The surface this antibody Fv covers on the ribonuclease P protein component from Aquificota takes in a helix near the amino terminus, the strands beside it and their neighbouring loops. It combines lysines and arginines with a patch of leucines and isoleucines.

Target sequence: METLKSPYIRSLLKEGRLIKTDYMIALFRKNNLGRPRFAFIISRKFSKKAVDRNRTKRIIKEALRLYGETLKNMGYDIALIPKKNILGKKTQDLYRDIKLIEKKLEEDAEKIAD

Starting Fv: VH: QVQLVQSGAEVKKPGASVKVSCKASGYDITDRNMNWMRQAPGQGLEWMGWILAVLDLPTYADKFQGRVTFTLDTSISTAYMELSRLRSDDTAVYYCARTGSNGHYDAYWGQGTLVTVSS VL: DVVMTQSPLSLPVTLGQPASISCRSSQSLLDDHGITRLHWYLQKPGQSPQLLIYLVSNRASGVPDRFSGSGSGTDFTLKISRVEAEDVGVYYCMQILQGRETFGQGTKLEIK

Numbering runs sequentially along each chain, without an antibody numbering scheme. Every structure and binding effect here is a prediction, plausible perhaps, but never measured. Each variant is compared with the baseline, the best design up to that point.

The first variant carries light-chain p.Ile96Asn in CDR-L3, where the isoleucine rests against target Lys14. It is a poorer predicted binder and is set aside. No reliable pose emerges, so the contacts cannot tell us why.

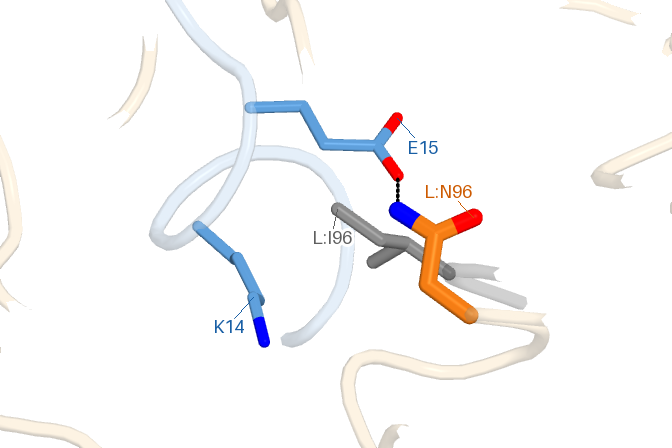
Light-chain p.Ile96Asn beside target Lys14 and Glu15, with the old side chain gray, the new one orange and target residues blue. Here and below, any dashes link polar atoms that lie close in one sampled model; the text goes by what most predictions agree on, which may be fewer bonds.

Heavy-chain p.Leu55Trp enlarges a CDR-H2 residue that lies against target Ile41 and Ile81. The modelled interaction is about as strong as before, and leucine stays. Tryptophan keeps both contacts and adds a backbone hydrogen bond to target Lys45, while heavy-chain Val54 reaches target Leu18. The patch seems to accommodate a large ring without rewarding it.

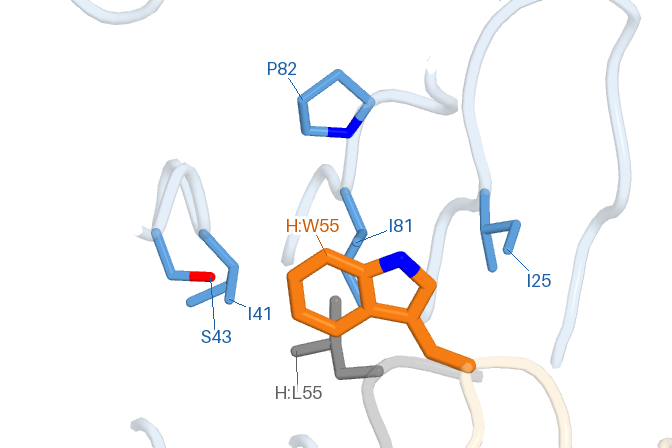
Heavy-chain p.Leu55Trp among target Ile25, Ile41, Ser43 and Ile81.

In CDR-H1, heavy-chain p.Asp31Tyr replaces an aspartate that forms a salt bridge with target Lys20. The modelled interaction gets weaker. The variant cannot be placed with confidence, but losing the negative charge opposite the lysine is a plausible cause.

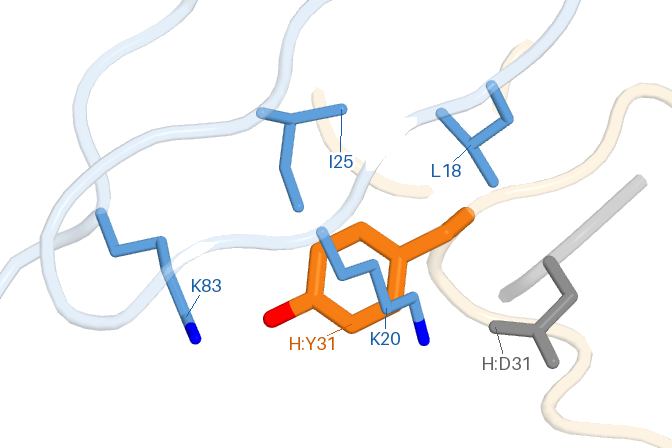
Heavy-chain p.Asp31Tyr laid onto the baseline pose, near target Leu18, Lys20, Ile25 and Lys83.

Heavy-chain p.Leu55Val shortens the leucine that touches target Ile41 and Ile81. This is a better predicted binder and becomes the baseline. Valine keeps only the Ile81 contact, but heavy-chain Leu52 now meets target Leu27, and heavy-chain Val54 meets target Leu18. A compact, beta-branched residue may help the loop settle, although size alone is no explanation, since tryptophan does no harm.

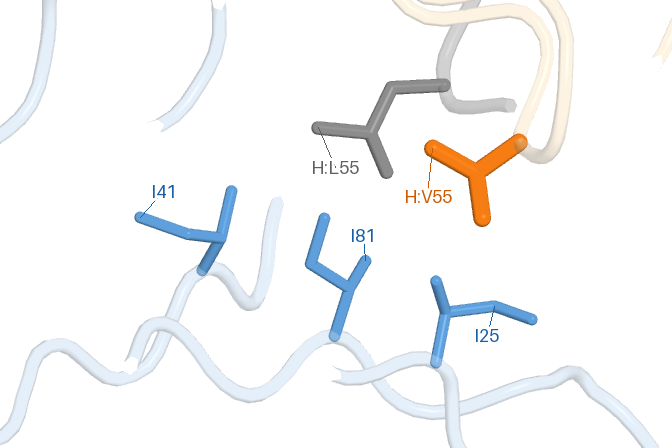
Heavy-chain p.Leu55Val with target Ile25, Ile41 and Ile81.

Heavy-chain p.Asn33Ser alters a CDR-H1 residue that hydrogen-bonds to the backbone of target Lys14. The modelled interaction gets stronger, and the mutation is carried forward. Serine preserves the bond and also nestles against the lysine, suggesting that a shorter polar group fits the helix more closely. CDR-H2 rearranges too: heavy-chain Val54 takes over target Ile81, heavy-chain Val55 moves to target Leu13, heavy-chain Asp56 bonds to target Ser43 instead of Lys45, and the contact with target Leu27 goes.

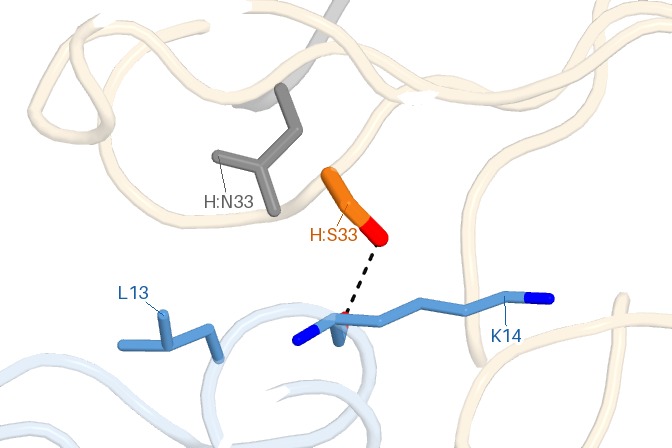
Heavy-chain p.Asn33Ser next to target Leu13 and Lys14.

In CDR-H3, heavy-chain p.Ser101Thr adds a methyl group to a serine that touches and hydrogen-bonds to Asp114, the target's terminal residue. Predicted binding is essentially unchanged, so serine remains. Threonine merely grazes target Arg17, which suggests that the bond to the chain end contributes little.

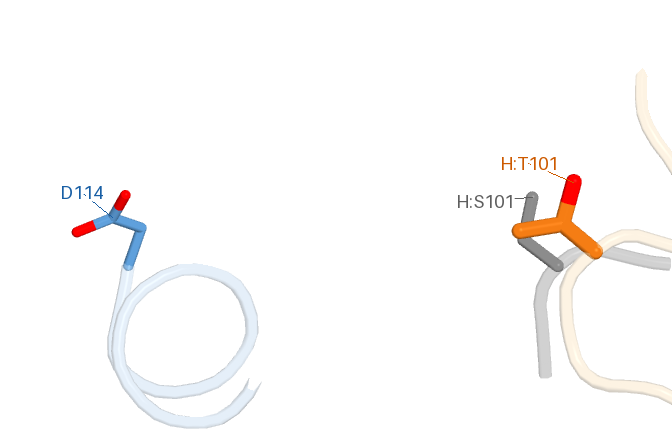
Heavy-chain p.Ser101Thr and target Asp114.

Light-chain p.Ile96Asn is now made on the current baseline, where the isoleucine contacts target Lys14 and Glu15. The result is a better predicted binder, and it becomes the baseline. Asparagine only brushes Glu15, which does not explain the gain. This background differs from the starting one by heavy-chain p.Asn33Ser + p.Leu55Val, which together may make a polar residue near Lys14 more acceptable. A mutation's effect can reverse when its context changes.

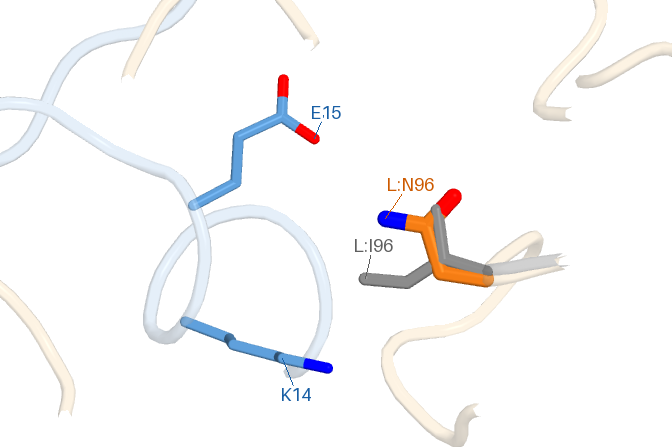
Light-chain p.Ile96Asn with target Lys14 and Glu15.

Heavy-chain p.Pro58Glu replaces a CDR-H2 proline in marginal contact with target Arg10. The modelled interaction gets much weaker. Glutamate finds no stable partner, and its neighbours shift: heavy-chain Val55 leaves target Leu13 and takes target Ile81 from heavy-chain Val54, while heavy-chain Asp56 exchanges target Ser43 for a salt bridge with target Lys45. The proline's rigid ring probably matters for the shape of the loop.

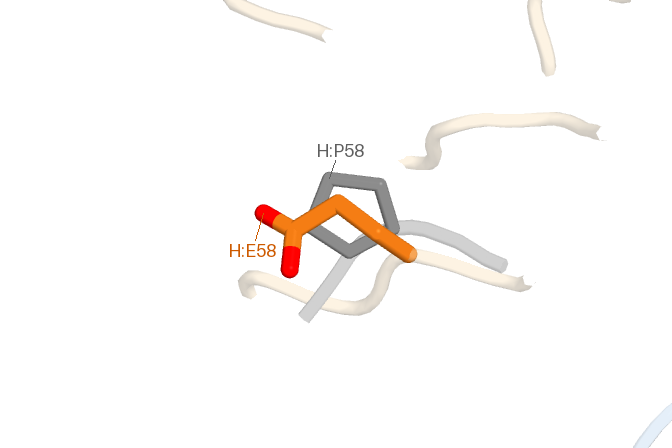
Heavy-chain p.Pro58Glu, with no target residue near enough to draw.

Heavy-chain p.Val55Leu restores the original residue where valine now sits against target Leu13. This variant is a far poorer predicted binder. Leucine touches both target Leu13 and Ile81, but heavy-chain Val54 loses Ile81 and heavy-chain Trp50 loses target Arg10. Its added reach appears to come at the expense of the surrounding loop.

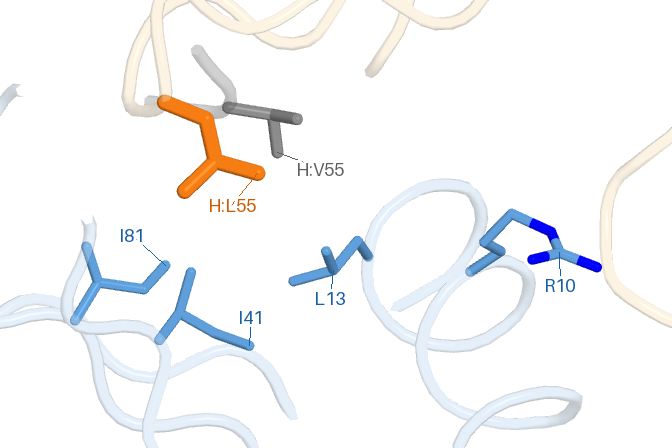
Heavy-chain p.Val55Leu among target Arg10, Leu13, Ile41 and Ile81.

Heavy-chain p.Asp31Ser puts a small neutral residue in place of the aspartate paired with target Lys20. The modelled interaction weakens sharply. Serine only skims target Gly16 and Leu18, and CDR-H2 loses contacts with target Arg10, Ser43 and Ile81. Since both a large and a small uncharged replacement do worse, the charge is probably what counts.

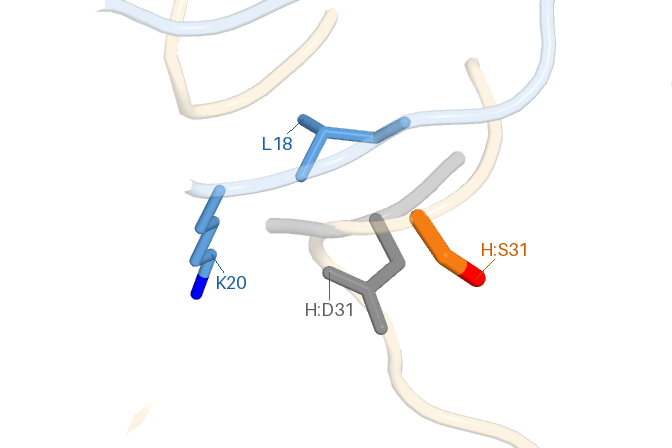
Heavy-chain p.Asp31Ser near target Leu18 and Lys20.

In CDR-L1, light-chain p.His33Gly removes a side chain that lies against target Asn31 and Leu33 and hydrogen-bonds to target Arg37. A better predicted binder results, and it takes over as the baseline. Glycine makes a backbone-to-backbone hydrogen bond with target Asn32, while light-chain Leu97 and Glu101 gain packing against target Tyr8 and Lys14, respectively. Glycine's small size and flexibility may let the two loops meet more comfortably.

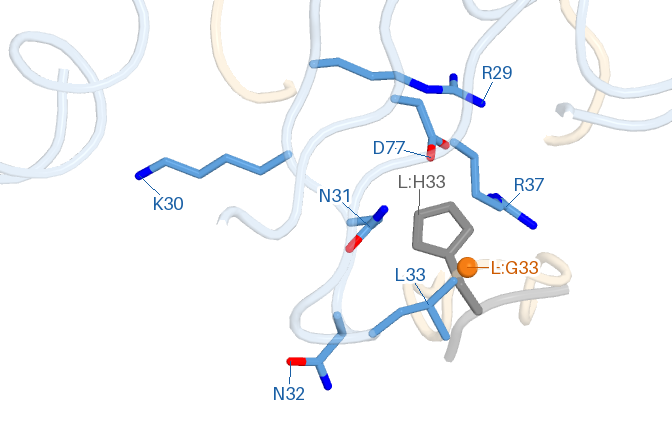
Light-chain p.His33Gly facing target Asn31, Asn32, Leu33 and Arg37.

Heavy-chain p.His104Tyr changes a CDR-H3 residue with no consistent target contact. The modelled interaction holds about level, and the baseline stands. Tyrosine lies against target Glu15 and Arg29 and hydrogen-bonds to the backbone of target Lys30. Among other shifts, however, heavy-chain Asp31 loses its salt bridge and light-chain Leu97 leaves target Tyr8, so gains and losses may cancel.

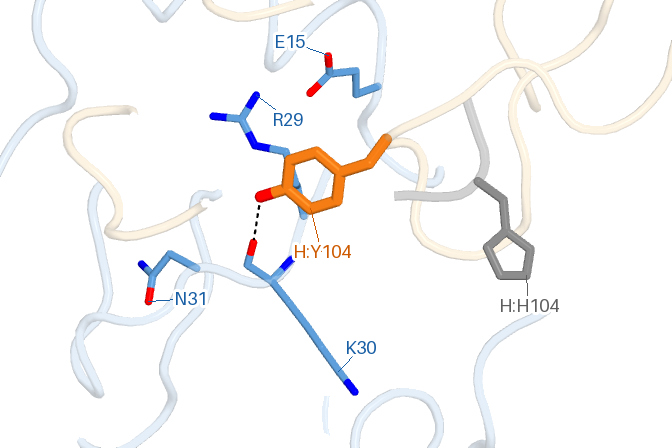
Heavy-chain p.His104Tyr near target Glu15, Arg29 and Lys30, with the baseline laid onto the variant's pose.

Heavy-chain p.Ser101Asn replaces the serine hydrogen-bonded to target Asp114. It is neither a better nor a poorer predicted binder, and is not kept. Asparagine makes a backbone hydrogen bond to target Arg17 instead. As with threonine, the choice of small polar residue seems unimportant here.

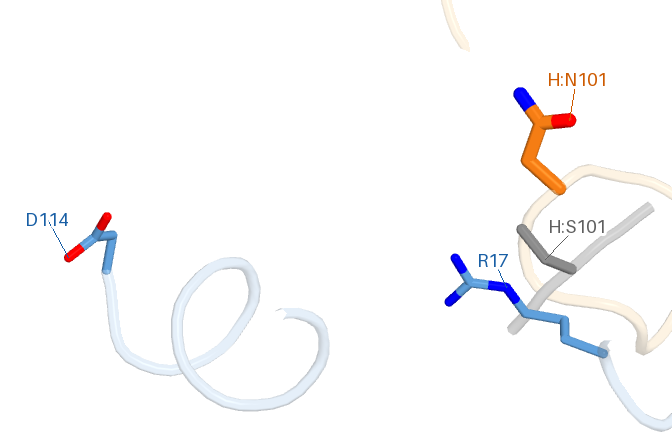
Heavy-chain p.Ser101Asn with target Arg17 and Asp114.

Light-chain p.Gln98Leu swaps a CDR-L3 glutamine resting on target Pro7 and Tyr8. Predicted binding hardly moves, and glutamine stays. Leucine keeps both contacts, though light-chain Leu97 loses Tyr8. The position apparently offers packing that either side chain can supply.

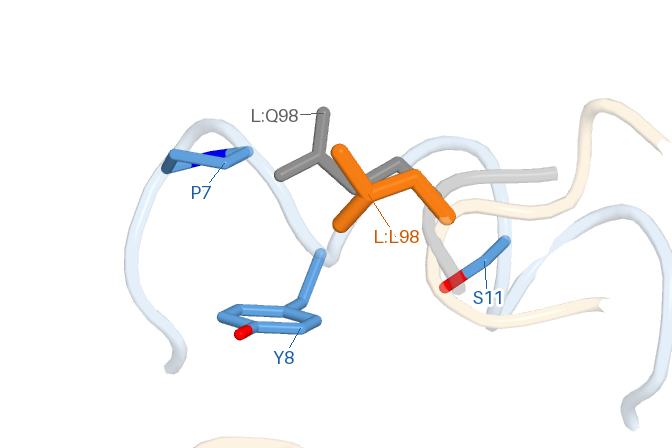
Light-chain p.Gln98Leu beside target Pro7, Tyr8 and Ser11.

The best design overall combines heavy-chain p.Asn33Ser + p.Leu55Val with light-chain p.His33Gly + p.Ile96Asn. It is a far better predicted binder than the start, and its interface is modelled with confidence.

Final Fv: VH: QVQLVQSGAEVKKPGASVKVSCKASGYDITDRSMNWMRQAPGQGLEWMGWILAVVDLPTYADKFQGRVTFTLDTSISTAYMELSRLRSDDTAVYYCARTGSNGHYDAYWGQGTLVTVSS VL: DVVMTQSPLSLPVTLGQPASISCRSSQSLLDDGGITRLHWYLQKPGQSPQLLIYLVSNRASGVPDRFSGSGSGTDFTLKISRVEAEDVGVYYCMQNLQGRETFGQGTKLEIK

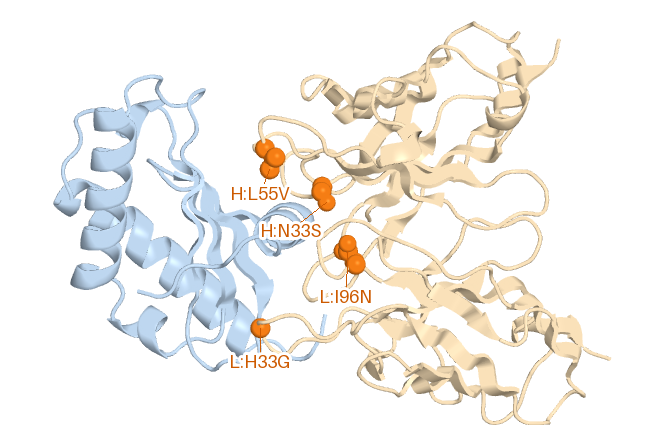
The whole final complex, with the target pale blue, the binder pale orange and side chains that differ from the start as orange spheres.

The predictions favor a binder that gives two target lysines polar and acidic partners. Target Lys20 pairs with heavy-chain Asp28 and Asp31 and hydrogen-bonds to heavy-chain Thr30. Target Lys14 forms a salt bridge with light-chain Glu101, rests against heavy-chain Trp50 and, in the final model, hydrogen-bonds to heavy-chain Ser33 and Asn35 and light-chain Asn96. That light-chain asparagine is favored only with the heavy-chain mutations in place.

Over the target's hydrophobic Leu13, Leu18, Ile25 and Ile81, the preferred design places heavy-chain Val54 and Val55, and against the loop at target Asn32 it places light-chain Gly33. Heavy-chain positions 101 and 104 and light-chain position 98 tolerate the replacements tried, without predicted benefit. The models argue against removing the charge of heavy-chain Asp31, using leucine at heavy-chain position 55, or exchanging heavy-chain Pro58 for glutamate, even on so basic a target.